The starting design is a 94-residue minibinder set against a tRNA intron endonuclease catalytic domain-containing protein from Acidianus.

Target sequence: MTETKVEELLTKIMSSKISEKDLQELQAIYSNDKNFWNKISVVIDLRLRSKKAKISSKVDNLIYLYDSSGKVIGIVIIYNENEPLKINEIFKFIEIAKSSNVDAYLAIIDKYGDITYYNLSEVSLSKG

Starting design: MKLSEETEKKKKVVERIKELADKYGVELYFNSDGVELEFNEFKLIVKKASSIKLEKDDDSVEITFKDPDTGEEYHYKLYLWELEEYEKELDEEQ

Predicted complex (target, then binder):
């Protein structure tokens, strides 16, 4: 329900047809989400890079990446530049990606809105 | 093909490392100059990174940063014994 409305608003943003009222509606949907504008910025950037990206409705600061069949193939977690990030957040995120057999990415947004992506991975000797 | 004891030992070590790293504030800091890894008074600065890779071993986790332009790798190894030694030094009473 809310996901459908969010998709409509994102489409308007990408086609440059979004109004001030539309933006207020989008902000209202995410009114208690401190990562609201970061998620919007990253999902739009990913879509402009021809990625099938959607904002997660279940997990805060997370974006899903899909292949052409609609299968989730990656996850993107979002953080701000110049804020400390405990290494355990990276460990936790990589473990989630590995258990779900998807690729993991970290998106860092600077104060100018520019986004840097990091590939996150784990190397182990074996998984029996 | 079978479960190995080495893999389970590494999982326990990694869990202990994660516990201590959380408690003692092993942090990453992203800024215009690159990626900083900070632990205690130790600081590693990697000017350019495009990926962060973890490798589990018997008694450590290695964090590797990769330069997107040159492919050079920068490594930082979190040893369980070093974290435990730090904890011992901090734990006076209690």
């Amino acid at each position: 329900m809310t996901e459908t409305k969010v998709e409509e608003l994102l489409t308007k943003i990408m086609s440059s047809k979004i109004s001030e009222k539309d933006l207020q509606e989008l902000q209202a949907i995410y009114s208690n989400d401190k990562n609201f504008w970061n998620k919007i910025s990253v999902v739009i950037d990913l879509r402009l890079r021809s990625k099938k990206a959607k904002i997660s409705s279940k997990v805060d600061n997370l974006i899903y990446l899909y292949d052409s069949s609609g299968k989730v193939i990656g996850i993107v977690i979002i953080y701000n530049e110049n804020e400390p990030l405990k290494i355990n957040e990276i460990f936790k995120f990589i473990e989630i990606a590995k258990s779900s057999n998807v690729d993991a990415y970290l998106a860092i947004i600077d104060k100018y809105g520019d986004i840097t992506y990091y590939n996150l991975s784990e190397v182990s000797l074996s998984k029996g | 093909m079978k479960l190995s004891e080495e893999t389970e030992k590494k999982k326990k070590v990694v869990e202990r490392i994660k516990e201590l790293a959380d408690k003692y504030g092993v942090e990453l800091y992203f800024n215009s100059d690159g990626v900083e890894l900070e632990f205690n008074e130790f600081k590693l600065i990697v000017k350019k990174a495009s990926s962060i890779k973890l490798e589990k071993d018997d008694d450590s986790v290695e964090i590797t940063f990769k330069d997107p332009d040159t492919g050079e790798e920068y490594h930082y190894k979190l040893y369980l014994w070093e974290l435990e030694e730090y904890e011992k030094e901090l734990d006076e009473e209690q």

The binder's first strand pairs with the target's backbone at Asn82, Leu85 and Ile87, and its fourth strand does so at Asn119, Ser121 and Val123. Its first helix lies beside the target helix carrying Ile87, Phe91 and Glu95. Every structure and verdict on binding here is computed, not measured. Each step makes replacements in the working design, the best so far, and is compared with it.

What does L78Y do? The binder's Leu78, in the sixth strand, has no steady contact with the target. The variant ranks far worse and has no reliable placement. Contacts don't explain this, though tyrosine may disturb the binder's own fold.

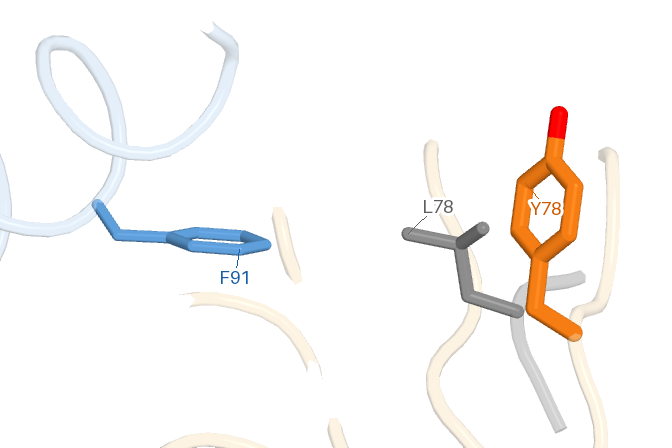
L78Y laid onto the earlier pose near Phe91, with the old side chain gray, the new one orange and target residues blue. Here and below, any dashes link polar atoms that lie close in one sampled model; the text goes by what most predictions agree on, which may be fewer bonds.

What about V26I/K53R/L78Y? Val26 pairs backbones with the target's Ile87 and rests against it, while Lys53 touches the target's Val123. This ranks far worse, with the pose uncertain. L78Y did as much alone, so we learn little about its companions.

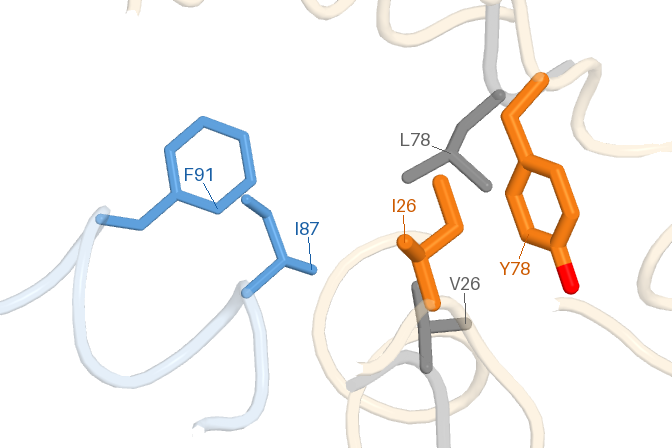
V26I and L78Y with target Ile87 and Phe91.

How does L54I/E55S fare in the fourth strand? Leu54 lies against the target's Phe91 and Ile94 and pairs backbones with Ser121 and Val123; Glu55 touches Val123. The pair ranks worse and finds no dependable position. Isoleucine's branching may fit poorly, but serine could equally be responsible.

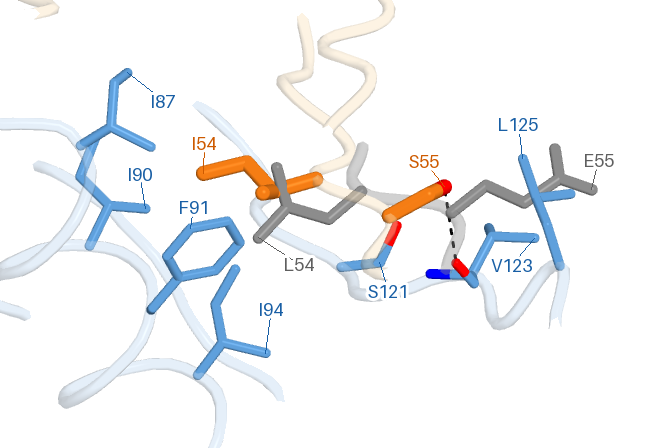
L54I/E55S with target residues including Phe91, Ile94 and Val123.

What follows from E27D/L28P/L78R? Glu27 touches the target's Leu85 and Lys86, Leu28 pairs backbones with Leu85 and meets Ile87, and Leu78 lies outside the interface. The result ranks far worse, its docking unresolved. Proline lacks the backbone NH used in strand pairing, making it one suspect of three.

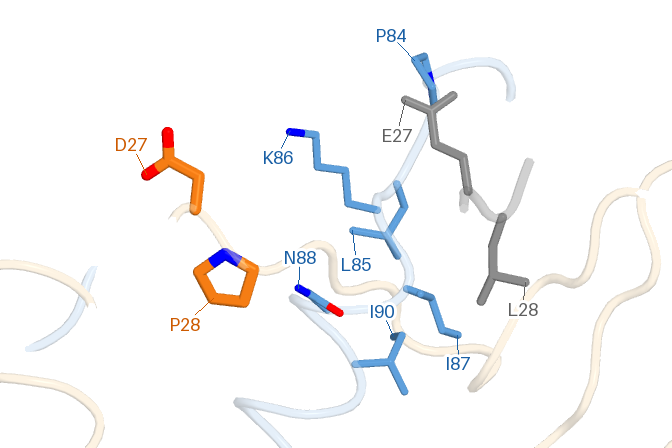
L28P and E27D laid onto the earlier pose, near target Pro84 through Asn88 and Ile90.

How about K10W/F30G? Lys10, in the first helix, touches the target's Leu125. Phe30 pairs backbones with the target's Asn82 and nestles against Leu106, Ile108 and Tyr118. It ranks far worse, without a trustworthy pose. Glycine would leave that hydrophobic patch bare, although tryptophan may contribute too.

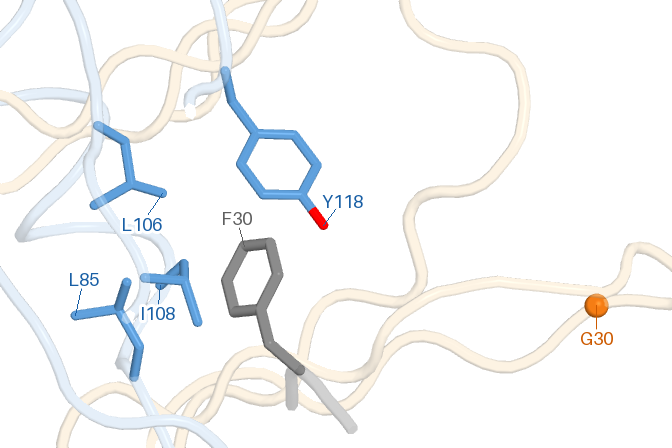
F30G laid onto the earlier pose, with target Leu85, Leu106, Ile108 and Tyr118.

And K2M/F30Y? Lys2 is a loop residue with no steady target contact, while Phe30 covers the patch just described. This also ranks far worse and cannot be placed reliably. Tyrosine's hydroxyl may be unwelcome among nonpolar side chains, but it is not tested alone.

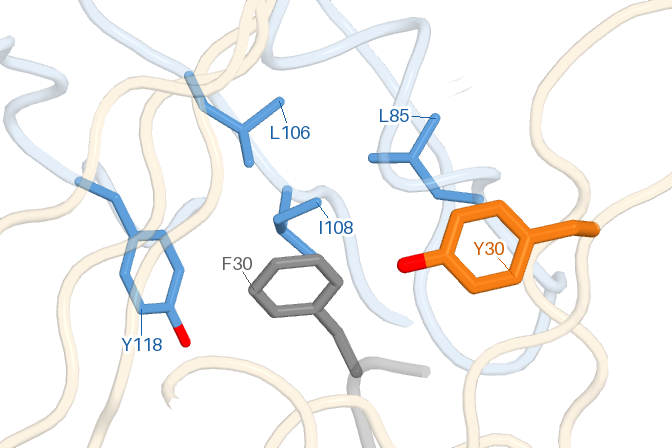
F30Y laid onto the earlier pose, with target Leu85, Leu106, Ile108 and Tyr118.

What happens with L54E? The leucine sits against the target's Phe91 and Ile94. The variant ranks far worse, and its position becomes uncertain. This single replacement suggests that the site resists a negative charge, which is costly to bury between hydrophobic groups.

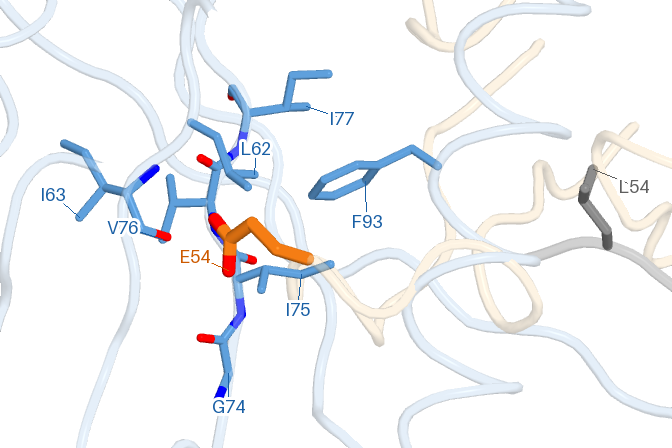
L54E laid onto the earlier pose, with target residues including Ile75, Val76, Ile77 and Phe93.

Where does E15D/V26L/Y29H land? Glu15 is close to the like charge of the target's Glu95, Val26 meets its Ile87, and Tyr29 lies over its Glu83 and Pro84. The trio ranks worse. With no firm pose, the cause cannot be traced.

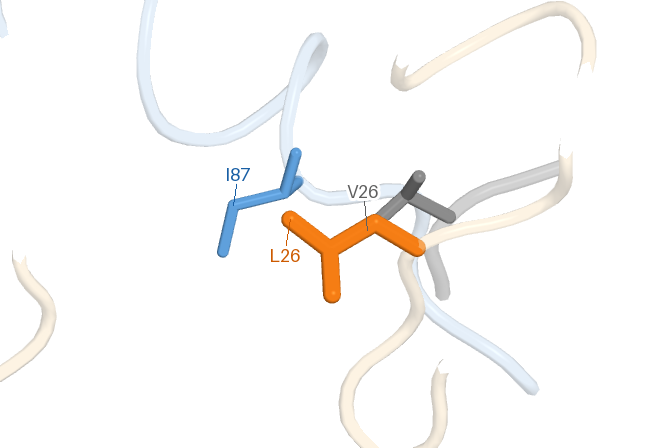
V26L with target Ile87.

What comes of S51K/V61D? Ser51 touches the target's Asn119, and Val61, in the fifth strand, touches its Phe91. The design ranks far worse and lacks a credible placement. Aspartate brings charge to a nonpolar contact, a plausible cause, though lysine is not cleared.

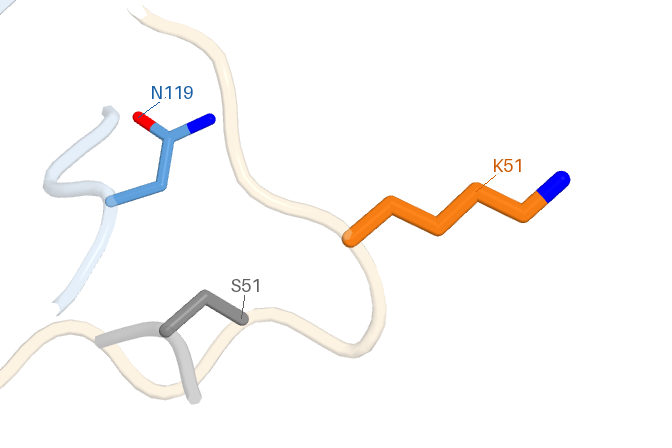
S51K laid onto the earlier pose, beside target Asn119.

How does V26A/L54F/L78F compare? Val26 meets the target's Ile87, Leu54 meets its Phe91 and Ile94, and Leu78 has no steady partner. It ranks far worse, with an unsettled pose. Another aromatic at binder position 78 recalls L78Y, so this says little about phenylalanine at 54.

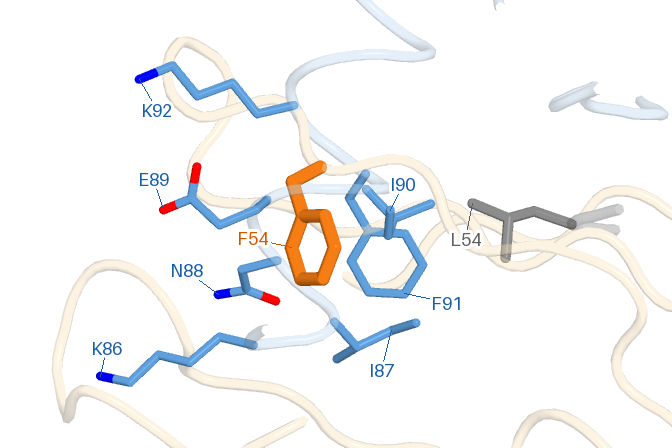
L54F laid onto the earlier pose, with target Lys86 through Lys92.

What about A21K/L54Y? Ala21, in the first helix, just grazes the target's Ile87 and Asn88; Leu54 occupies its hydrophobic site. The pair ranks far worse and yields no convincing arrangement. Lysine could crowd the helix, or tyrosine's hydroxyl could be awkward to bury.

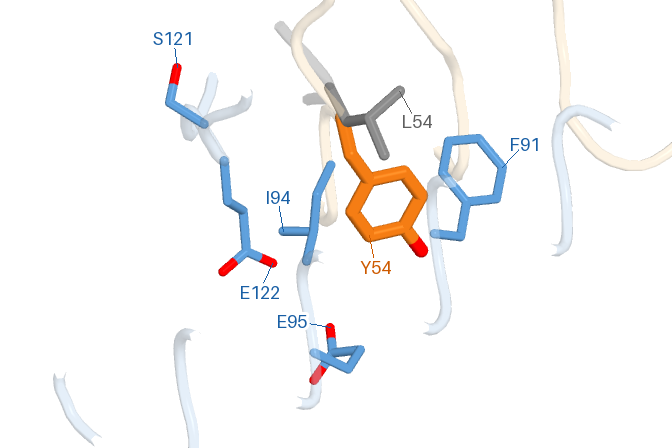
L54Y with target Phe91, Ile94, Glu95, Ser121 and Glu122.

What does K18L do in the first helix? Lys18 lies against the target's Phe91, forms a salt bridge with Glu95 and makes a backbone hydrogen bond to Asn88. The variant ranks better and becomes the working design. Leu18 keeps only the Phe91 contact. Meanwhile the binder's Ala21, Glu27 and Leu54 gain contacts with the target's Ile87, Pro84 and Ile90, respectively. Its Ala49 loosens from Tyr118, and its Glu15 no longer sits close to Glu95. A nonpolar neighbor for Phe91 appears to be worth more than the salt bridge.

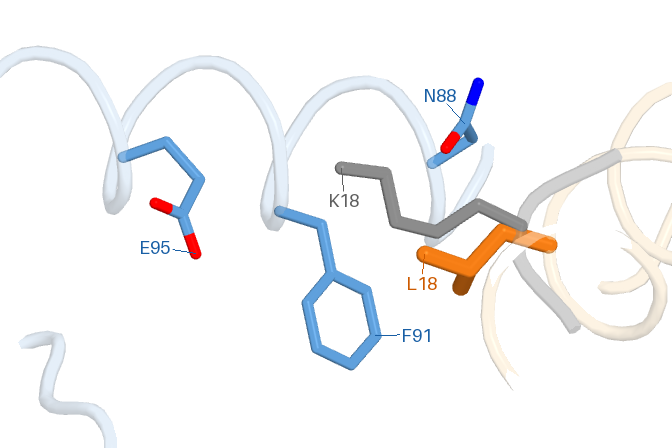
K18L with target Asn88, Phe91 and Glu95.

How does D22N/F30Y/E55R fare on this background? Asp22 has a salt bridge and backbone hydrogen bond with the target's Lys86 and touches Asn88. Phe30 still covers its patch, and Glu55 now touches the target's Leu125. The combination ranks far worse, with no reliable pose. Asparagine gives up the charge pairing, and Tyr30 features in a second setback, but neither is isolated.

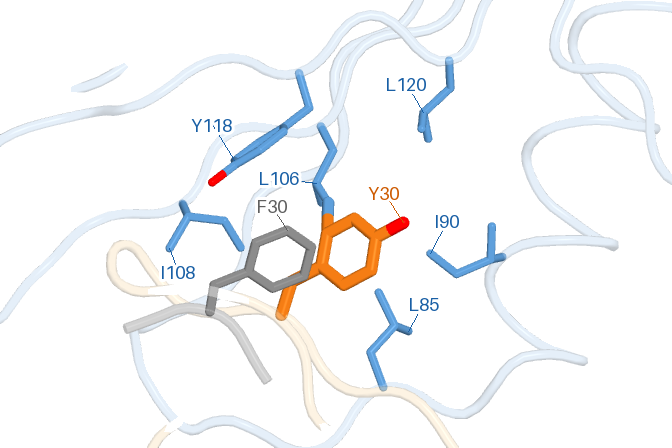
F30Y with target residues including Leu106, Ile108 and Tyr118.

What about I52N/K56V? Ile52 pairs backbones with the target's Asn119 and Ser121 and leans on Leu120. Lys56 touches the target's Phe91 and forms salt bridges with Glu95 and Glu122. This ranks far worse, and the placement is doubtful. Losing either the hydrophobic side chain or the positive charge could account for it.

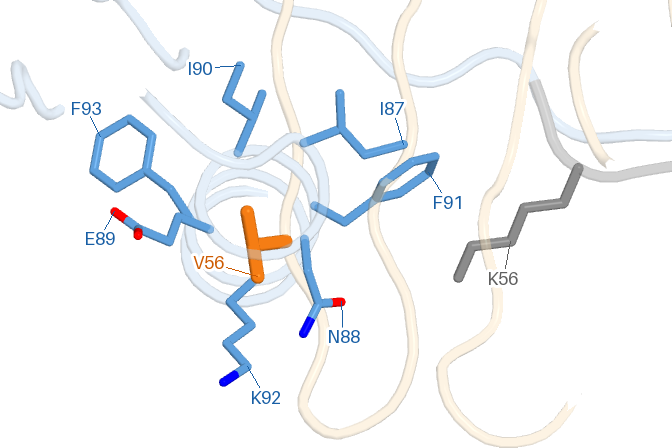
K56V laid onto the earlier pose, with target Ile87 through Phe93.

Where does V14A/S50N leave things? Val14, in the first helix, has no steady target contact, and Ser50 pairs backbones with the target's Asn119. The design ranks better, and both replacements are carried forward. Ala14 remains out of contact, Asn50 keeps the pairing, and the binder's Glu55 shifts from the target's Leu125 to Val123. These small changes don't explain the gain.

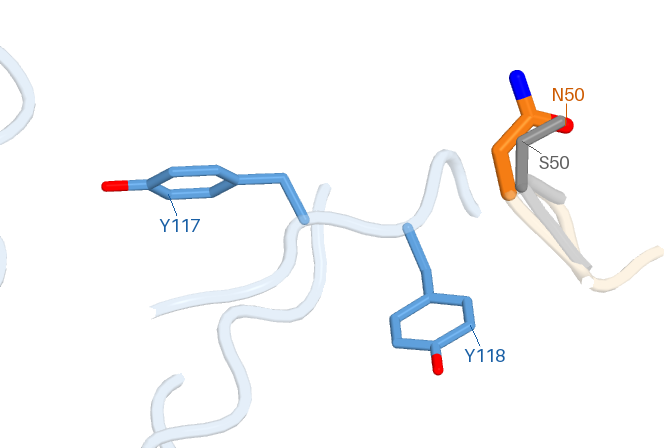
S50N with target Tyr117 and Tyr118.

What comes of Y29W/L54F? Tyr29 now touches the target's Pro84, while Leu54 meets its Phe91 and Ile94. This ranks better and takes over as the working design. Trp29 spreads across the target's Asn82, Glu83 and Pro84. Phe54 keeps leucine's contacts and backbone bonds and also reaches Ile87 and Ile90. Larger rings plausibly cover more surface, though the credit cannot be divided. L54F's earlier poor showing may have come from its companions or from the different background.

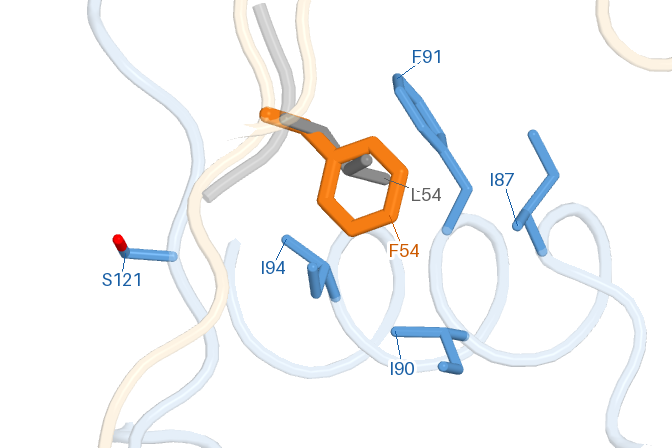
L54F with target Ile87, Ile90, Phe91, Ile94 and Ser121.

How does L28F/A49P compare? Leu28 pairs backbones with the target's Leu85 and touches Ile87 and Ile90; Ala49, in a loop, only brushes its Tyr118. The variant ranks worse. Phe28 keeps the same partners, Pro49 settles against Tyr118, and the binder's Glu27 picks up Leu85. However, the binder's Leu18 and Ala21 both lose Ile87, so the added bulk may nudge the first helix away.

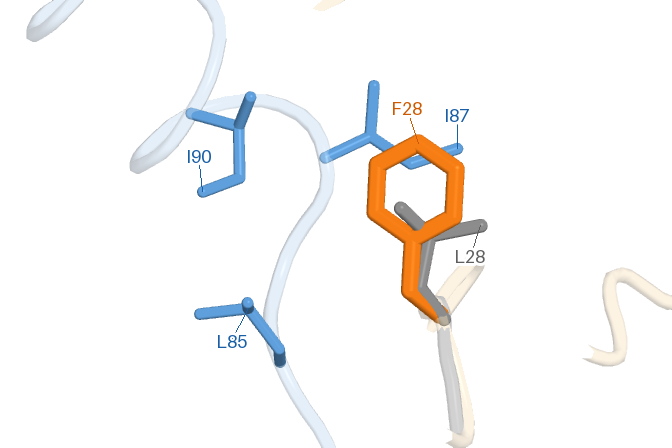
L28F with target Leu85, Ile87 and Ile90.

What does E27Y/F42E/K53S bring? Glu27 touches the target's Pro84 and Lys86, Phe42 in the third strand has no steady partner, and Lys53 touches the target's Val123. It ranks better, so all three stay. Tyr27 keeps both neighbors, Ser53 meets Ser121 instead, and Glu42 remains outside the interface. The binder's Leu18 and Asp22 gain backbone hydrogen bonds to the target's Asn88. Its Leu28 loses Ile90, and its Lys56 leaves Phe91 and approaches the like charge of Lys98. A ring over proline and lysine is chemically sensible, but no single replacement can claim the gain.

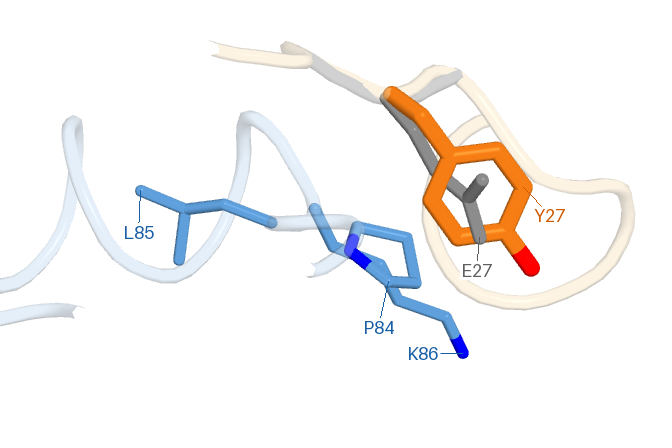
E27Y with target Pro84, Leu85 and Lys86.

What happens with E38F/K56E? Glu38, in the second strand, has no steady target contact. Lys56 bridges to the target's Glu95 and Glu122, with Lys98 nearby. The pair ranks worse and is set aside. Phe38 makes no steady contact, while Glu56 faces two like charges. The binder's Lys11 finds Glu95 and its Trp29 hydrogen-bonds to Asn82, but Leu18 and Asp22 lose their backbone bonds to the target. Charge repulsion is the likeliest reading, though untested alone.

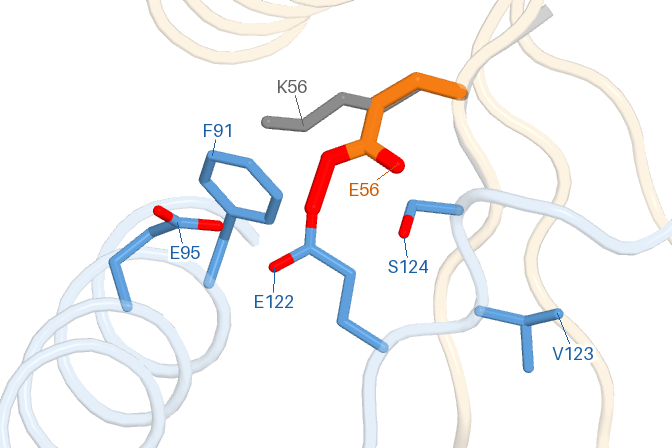
K56E with target Phe91, Glu95, Glu122, Val123 and Ser124.

The best design overall carries V14A/K18L/E27Y/Y29W/F42E/S50N/K53S/L54F. It ranks far better than the start, and its interface is predicted with confidence.

Final design: MKLSEETEKKKKVAERILELADKYGVYLWFNSDGVELEFNEEKLIVKKANSISFEKDDDSVEITFKDPDTGEEYHYKLYLWELEEYEKELDEEQ

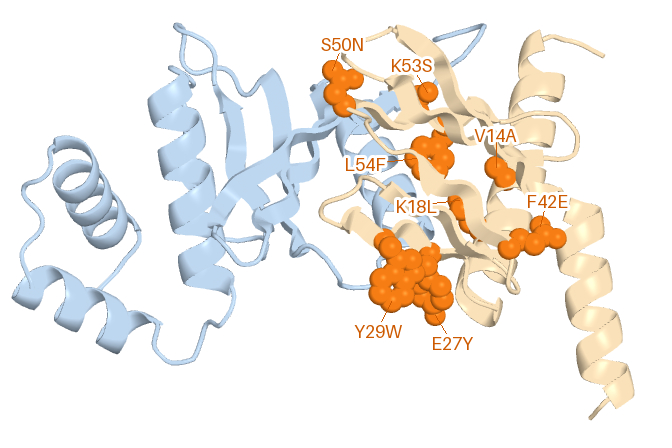
The final complex, with the target pale blue, the binder pale orange and side chains that differ from the start as orange spheres.

For this target, the predictions favor two stretches of backbone pairing: binder positions 26, 28 and 30 with the target's Ile87, Leu85 and Asn82, and positions 50, 52 and 54 with its Asn119, Ser121 and Val123. Hydrophobic side chains fill in around them. The binder's Leu18, Phe54 and Val61 surround the target's Phe91, with Leu18 the only gain shown in isolation. Its Ala21, Val26, Leu28 and Ile63 meet Ile87, its Phe30 covers Leu106, Ile108 and Tyr118, and its Ile52 rests on Tyr118 and Leu120.

At the edges, the preferred design has aromatic rings at binder positions 27 and 29 over the target's Pro84, an acid at 22 for Lys86, and a base at 56 for Glu95 and Glu122. The clearest things to avoid are glutamate at binder position 54 and tyrosine at 78, even though the latter position lies outside the interface. On weaker evidence from combined replacements, the predictions also disfavor proline or phenylalanine at 28, glycine or tyrosine at 30, polar side chains at 52 and 61, and losing the positive charge at 56.